# Reading a minibinder's interface with an AAA+ ATPase domain

The surface this binder covers has two main parts. One is largely loop, with serine, tyrosine and methionine side chains alongside exposed backbone. The other is mostly helical and mixes hydrophobic residues with polar and charged ones. Both belong to an AAA+ ATPase domain-containing protein from Gammaproteobacteria.

Target sequence: MTKVIAISGASGAGKTSVVKALSGYFACPSLYFDDHVDSNTYPMNMKAWFEKGADVSEINTPTMAVSLRDLIAQQHSYIFVEEPFGRGRQSIASMITHVVLLDLPLELCLCRMIRRNIGRNSSDSLNSVQSYLTHYEEYLRDIYIETVNQVRSNSDLIVTDIQPALATADAIASWLKK

Starting minibinder, 63 residues: MTEESPNEKEDKLVRLGNAAIFEFDYDKFGKALSEKKYSDDFLEYLAKLLAMSPSDIKKRAAQ

Computed backbone of the complex, before any changes:
Amino acid sequence: MTKVIAISGASGAGKTSVVKALSGYFACPSLYFDDHVDSNTYPMNMKAWFEKGADVSEINTPTMAVSLRDLIAQQHSYIFVEEPFGRGRQSIASMITHVVLLDLPLELCLCRMIRRNIGRNSSDSLNSVQSYLTHYEEYLRDIYIETVNQVRSNSDLIVTDIQPALATADAIASWLKK
Amino acid sequence: MTEESPNEKEDKLVRLGNAAIFEFDYDKFGKALSEKKYSDDFLEYLAKLLAMSPSDIKKRAAQ
């Protein structure tokens, strides 16, 4: 039976790197939430969405759901999925067998996100950082707190160690082999 | 407080702006912004919404 492993957490927690490492380690397929984001994914008004209860099922990635269903039909041992919201989204919840939360402190997630943006070193970096920080203070921090709390309450493994992505992937791989 | 009534392409671009902020990745937003023409009034509204300068939004739109 295919084990579908959702790697979840806030932006900057290391989800993409951990999924890549696990996919390589097991030679199994992976899917990434970010690859399936389009003009219908997020609500028009994120603050209003949050104030109404932050229902993550309103965040839409239908092409990811289709791709995941197709991969499950191929009967792999594992499928590693970057899915920020654990089992919270109804469109994929029934296909996920395990949720791993990367529970990195949000201030460290923020540091990683800023460092990654600076590393791109483009003329647009200052403006994108200013935009991100303005919205982070206004509502993103609260959204991450709420959505991570939702995931934490329904996780099979919670990783709290502050460590490189490869070390986290090794720990998850050992846990999966038990 | 009143909001403008954006058309369908404007709504989609605002949603991509929200994705760019939440994901901290402006690539899809920048591509979509450059693929269609938008009025200067909408671009100024968009700049305010995204906490970016109007000149930077217009520069991205021209690319």

The binder's first helix lies along the target loop around Y42 and M44, while its other three helices approach the target's helical stretch from D124 to H135. Every structure and binding outcome here comes from computation, not measurement. Each candidate mutates the parent sequence, meaning the best binder up to that point.

## 1. Positions 14, 21, 24 and 25

The variant with V to Y at position 14, I to T at 21, F to M at 24 and D to Q at 25 is predicted to bind far less tightly than the parent sequence. In the parent, V14 touches target M44, I21 meets target H135 and L140, F24 nestles near target M113 and Y132, and D25 pairs with target R120. The variant cannot be placed reliably, and no single mutation can be blamed.

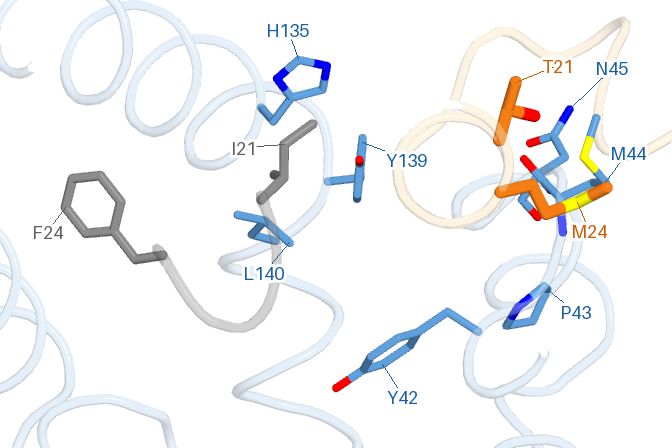
F to M at 24 and I to T at 21, overlaid on the parent's pose, with old side chains gray, new ones orange, and target residues including H135 and L140 blue. The close-ups each come from a single predicted structure, whose polar contacts are dashed; the text follows the consensus of the predictions, so the two can differ.

## 2. Position 16

With L to R at position 16, predicted affinity declines. This first-helix residue rests against target S39 either way. The losses appear elsewhere, including the hydrogen bonds from binder Y26 and L50 to target S131, so the local contact does not explain the result.

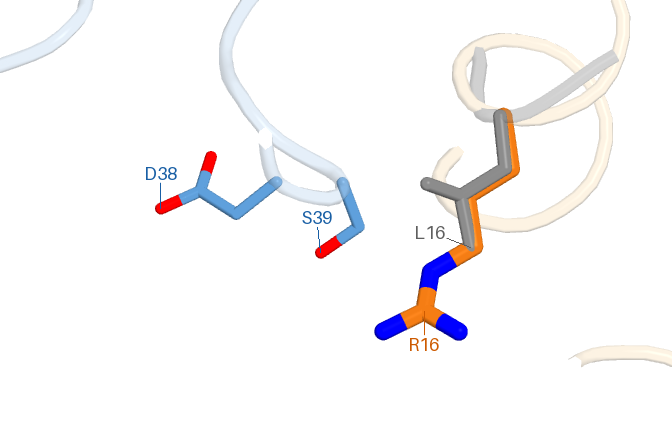
L to R at 16, beside target D38 and S39.

## 3. Position 19

Following A to G at position 19, the modelled complex is far less stable. Alanine's methyl group sits against target Y42, and the glycine variant has no dependable placement. Glycine removes that methyl and tends to loosen helices, and either effect could matter.

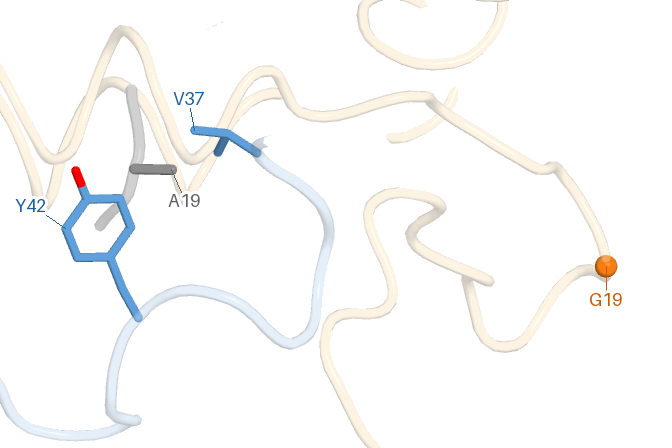
A to G at 19, overlaid on the parent's pose near target V37 and Y42.

## 4. Positions 16, 21, 24 and 25

The mutant carrying L to F at position 16, I to W at 21, F to H at 24 and D to E at 25 is expected to bind far less avidly. These changes alter the residues facing target S39, H135, Y132 and R120, respectively. Larger rings may crowd the first helix, but the structure is too uncertain to tell.

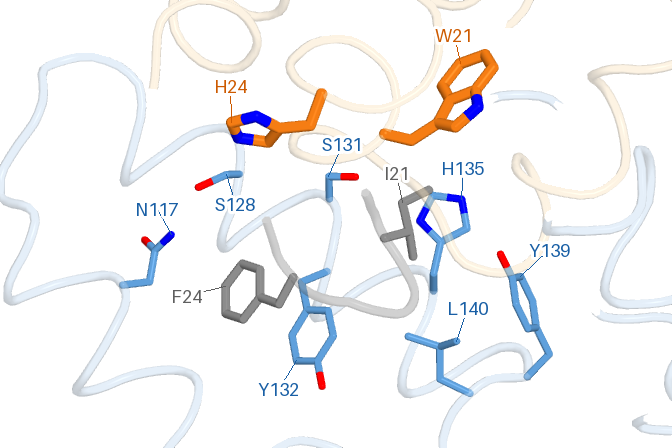
F to H at 24 and I to W at 21, overlaid on the parent's pose near target N117, Y132 and H135.

## 5. Positions 15 and 56

Together, R to F at position 15 and D to Q at 56 are predicted to be strongly destabilizing for binding. In the parent, R15 hydrogen-bonds to the backbone of target Y42, and D56 in the fourth helix bonds to target N127. Phenylalanine's side chain cannot donate such a bond, though the new contacts are unresolved and either mutation could contribute.

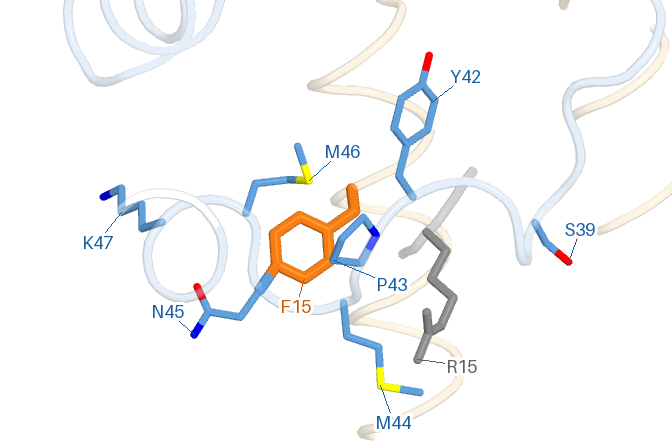
R to F at 15, with target S39, Y42 and M44.

## 6. Position 16

The variant with L to I at position 16 is predicted to bind far less tightly. Leucine touches target S39, while its isomer yields no trustworthy arrangement. Isoleucine branches closer to the backbone, which may suit this helix poorly. Taken with the arginine result, this suggests that leucine's particular shape matters.

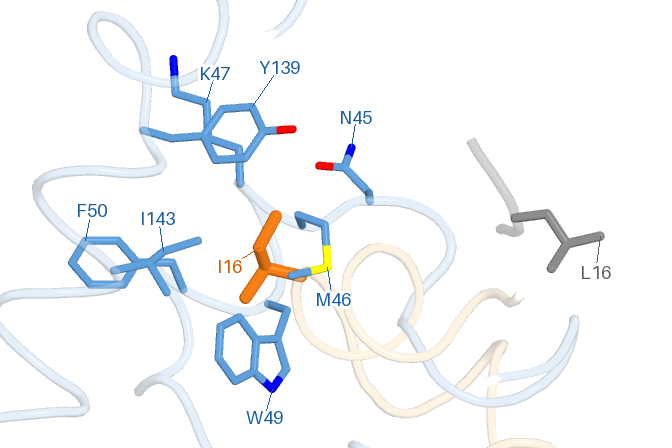
L to I at 16, overlaid on the parent's pose, with target residues including M46, W49 and Y139.

## 7. Positions 49 and 60

With L to S at position 49 and R to Y at 60, computed affinity holds about steady, and the parent sequence stays. Position 49 loses its backbone hydrogen bond to target H135, but binder A51 picks one up, perhaps compensating. Y60 gives up the salt bridge to target D124 and only grazes target N127 and S128. The salt bridge to target R120 and hydrogen bonds to target S131 also go, so lost contacts do not always mean a worse design.

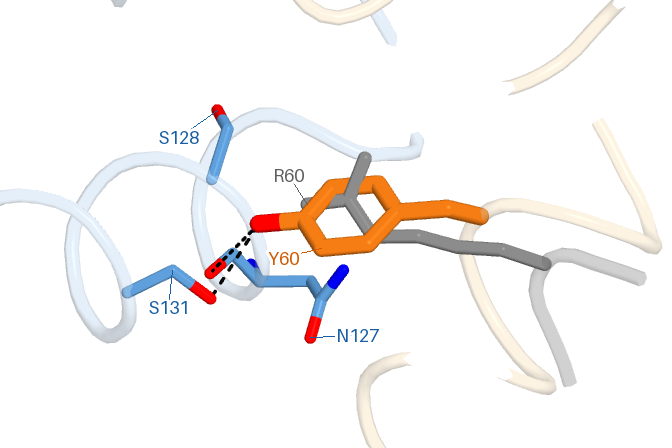
R to Y at 60 near target N127, S128 and S131, with the parent overlaid on the new pose.

## 8. Position 18

Following N to L at position 18, the complex is predicted to be less stable. Asparagine reaches from the first helix to hydrogen-bond with the backbone of target P43 and M44, whereas leucine merely leans on that methionine. Exposed loop backbone probably favors a polar partner here.

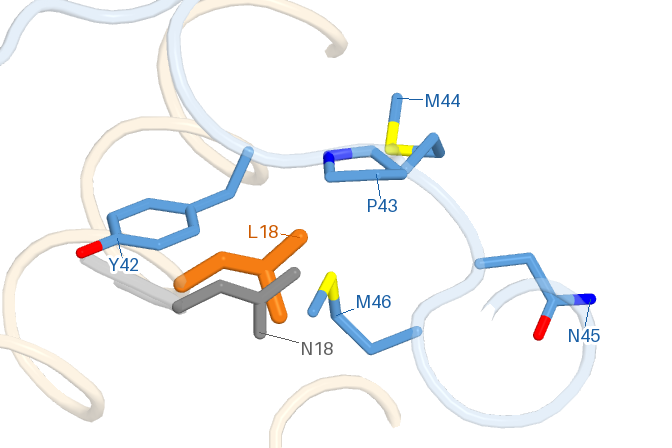
N to L at 18, beside target P43, M44 and M46.

## 9. Position 15

The mutant with R to N at position 15 is expected to bind less avidly. Arginine lies along target S39 and M44 while bonding to the backbone of target Y42. Asparagine may be too short to do both jobs, although the variant's placement is uncertain.

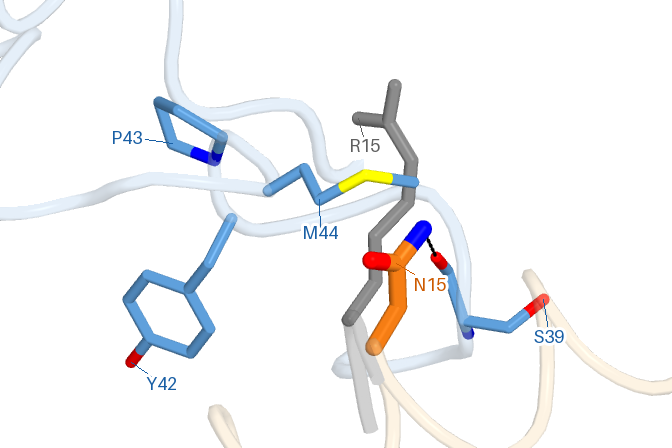
R to N at 15, with target S39, Y42, P43 and M44.

## 10. Position 50

Changing L to M at position 50 is predicted to be strongly stabilizing for binding, and this candidate becomes the parent sequence. The third-helix residue keeps its backbone hydrogen bond to target S131. Elsewhere, binder Y26 gains a bond to the backbone of target Y132, and binder R60 trades its salt bridge with target D124 for a bond to that residue's backbone. Flexible methionine may let the helices settle differently, but its own contact does not explain so large a gain.

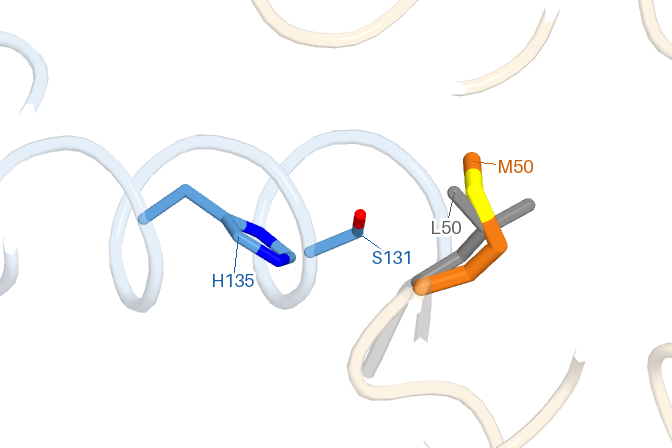
L to M at 50, near target S131 and H135.

## 11. Positions 24 and 49

The variant with F to G at position 24 and L to F at 49 is predicted to bind more tightly, and both mutations carry forward. Loop position 24 gives up broad side-chain contact around target M113 and Y132, and its backbone now bonds to target N117. F49 retains the backbone bond to target H135.

Nearby, binder Y26 comes to rest against target Y132, and the backbone of binder F22 bonds to target S11. Glycine may free the loop to reposition its neighbors, though neither mutation is tested alone.

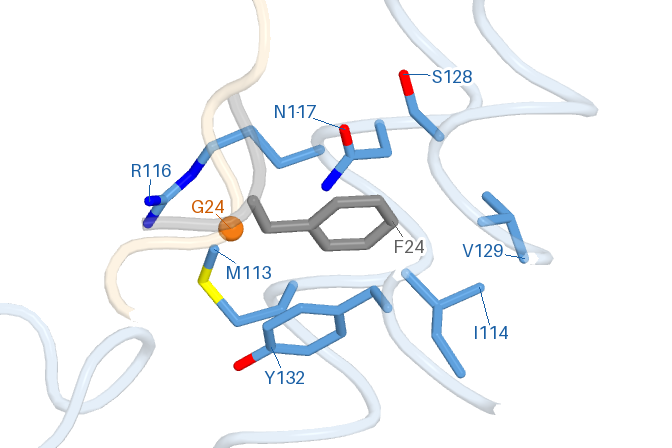
F to G at 24, with target residues including M113, N117 and Y132.

## 12. Positions 15 and 49

With R to P at position 15 and F to N at 49, predicted affinity falls sharply. P15 still touches target S39 but loses target M44 and Y42, while N49 only brushes target H135. Proline may also distort the first helix, though the two mutations cannot be separated.

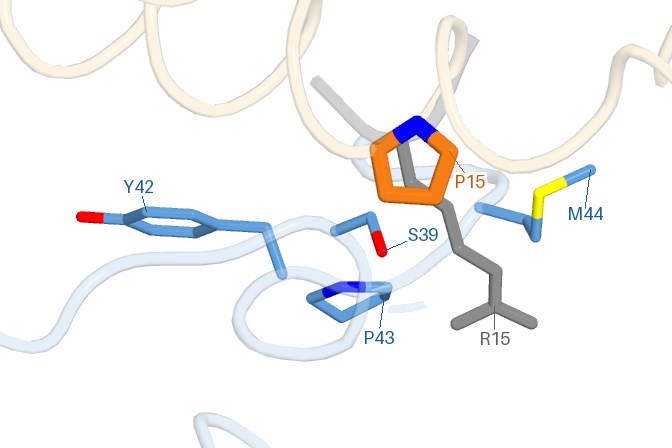
R to P at 15, with target S39, Y42 and M44.

## 13. Position 21

Following I to N at position 21, the modelled complex is less stable. Asparagine keeps the contact with target H135 and even adds hydrogen bonds to it and to target S131, so the contacts alone do not explain the decline. Those bonds may not repay the cost of stripping water from an amide.

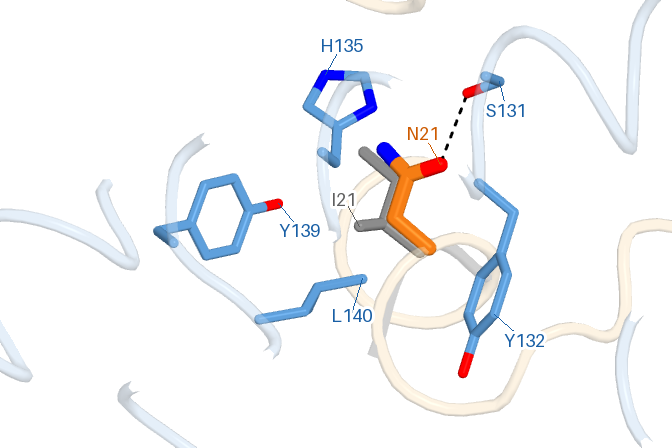
I to N at 21, near target S131, H135 and L140.

## 14. Positions 11, 24, 50 and 60

The mutant combining D to R at position 11, G to T at 24, M to Q at 50 and R to E at 60 is expected to bind far less avidly. No reliable complex emerges. Threonine could restrict the loop that meets target N117, and glutamate could repel target D124, arginine's former partner, but both ideas remain inferences.

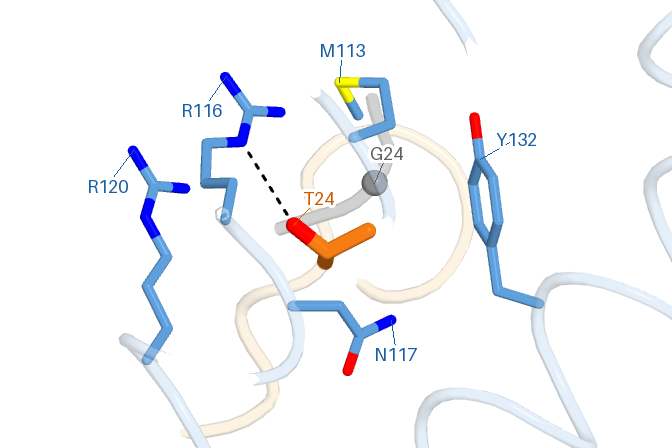
G to T at 24, with target residues including R116, N117 and Y132.

## 15. Position 11

Alone, D to R at position 11 is predicted to be roughly neutral for binding, and it is not kept. Either side chain touches target M44, suggesting that charge matters little here and that the previous candidate's decline involves its other mutations. Binder R15 loses its bond to the backbone of target Y42, so that bond may be only part of what R15 offers.

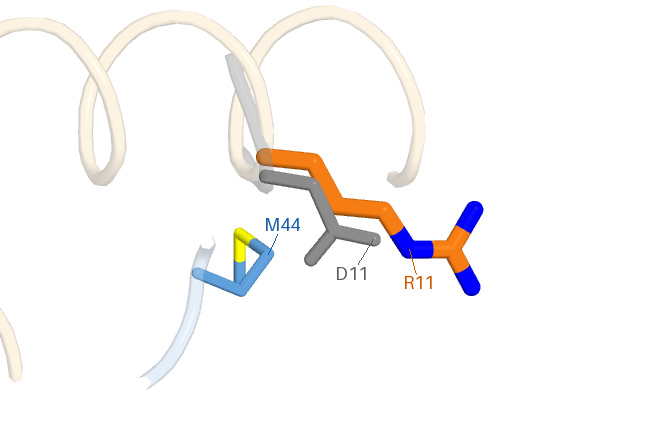
D to R at 11, beside target M44.

## 16. Positions 49 and 50

The variant with F to S at position 49 and M to I at 50 is predicted to bind far less tightly. S49 makes no lasting contact, and the backbone bond from position 50 switches from target S131 to H135. Binder Y26 also loses its bond to target S131. The third helix appears to slip along the target, though either mutation could be responsible.

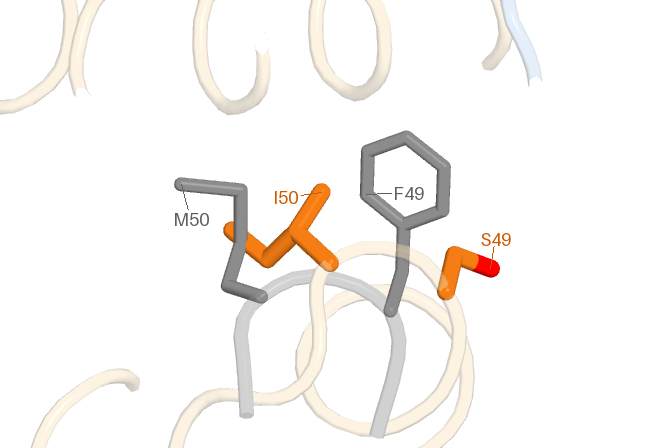
M to I at 50 and F to S at 49, with the parent overlaid on the new pose.

## 17. Positions 22, 30, 56 and 60

With F to Y at position 22, G to L at 30, D to F at 56 and R to K at 60, predicted affinity improves, and all four enter the parent sequence. Y22 keeps its ring among target Y42, M46, F85, L140, I143 and Y144, and adds a hydrogen bond to target T147.

L30 in the second helix makes a new contact with target D124. F56 loses a hydrogen bond but lies against target D124 and N127, while K60 preserves the salt bridge to that aspartate. The added hydroxyl and extra packing are both plausible contributors, but the credit belongs to the group.

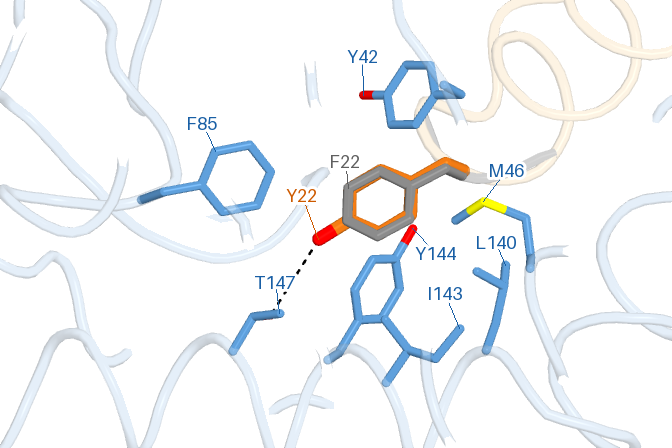
F to Y at 22, among target residues including Y42, F85, Y144 and T147.

## 18. Positions 16, 18, 21 and 23

Following L to Q at position 16, N to G at 18, I to Y at 21 and E to W at 23, the complex is predicted to be far less stable, and its geometry is unclear. Parent E23 sits near the like charge of target D34, but also hydrogen-bonds to target Y42. The other three positions have each been sensitive to single mutations, so the damage may be spread along the first helix.

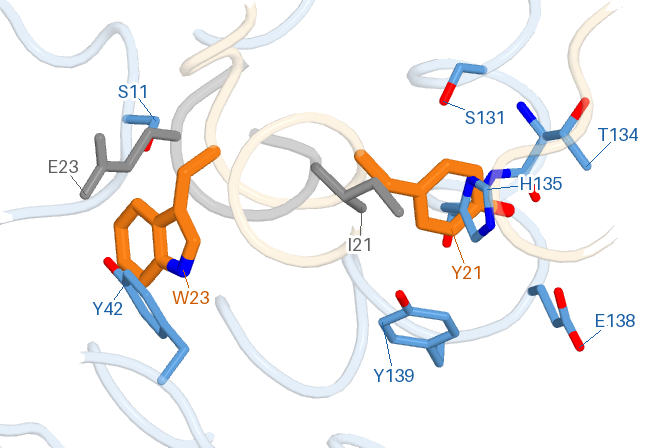
E to W at 23 and I to Y at 21, overlaid on the parent's pose near target S11, Y42 and H135.

## What this target wants from a binder

Candidate 17 is the best of the series, with far better predicted binding than the start. It differs from that design by Y22, G24, L30, F49, M50, F56 and K60.

Final sequence: MTEESPNEKEDKLVRLGNAAIYEGDYDKFLKALSEKKYSDDFLEYLAKFMAMSPSFIKKKAAQ

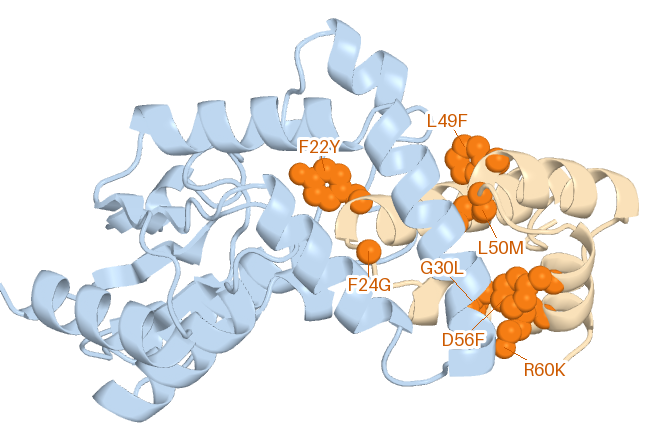
The final complex, with the target pale blue, the binder pale orange and side chains that differ from the start as orange spheres.

Along the target's loop, the predictions favor a binder helix with a long arginine at 15, leucine at 16, a hydrogen-bonding asparagine at 18 and a small alanine at 19. Further along, they favor nonpolar isoleucine at 21 and retain an aromatic ring at 22 in the target's hydrophobic pocket.

On the target's helical face, methionine at binder position 50 is the only mutation shown to improve predicted binding alone. Binder Y26 and the backbone at 49 and 50 hold the stretch from target S131 to H135. Binder G24 and F49 are favored as a pair, and Y22, L30, F56 and K60 as a set.

The predictions argue against glycine at 19, a shorter side chain at 15, replacing leucine at 16, a greasy residue at 18 or a polar one at 21. Binder positions 11 and 60 look more forgiving, although a negative charge facing target D124 is probably best avoided.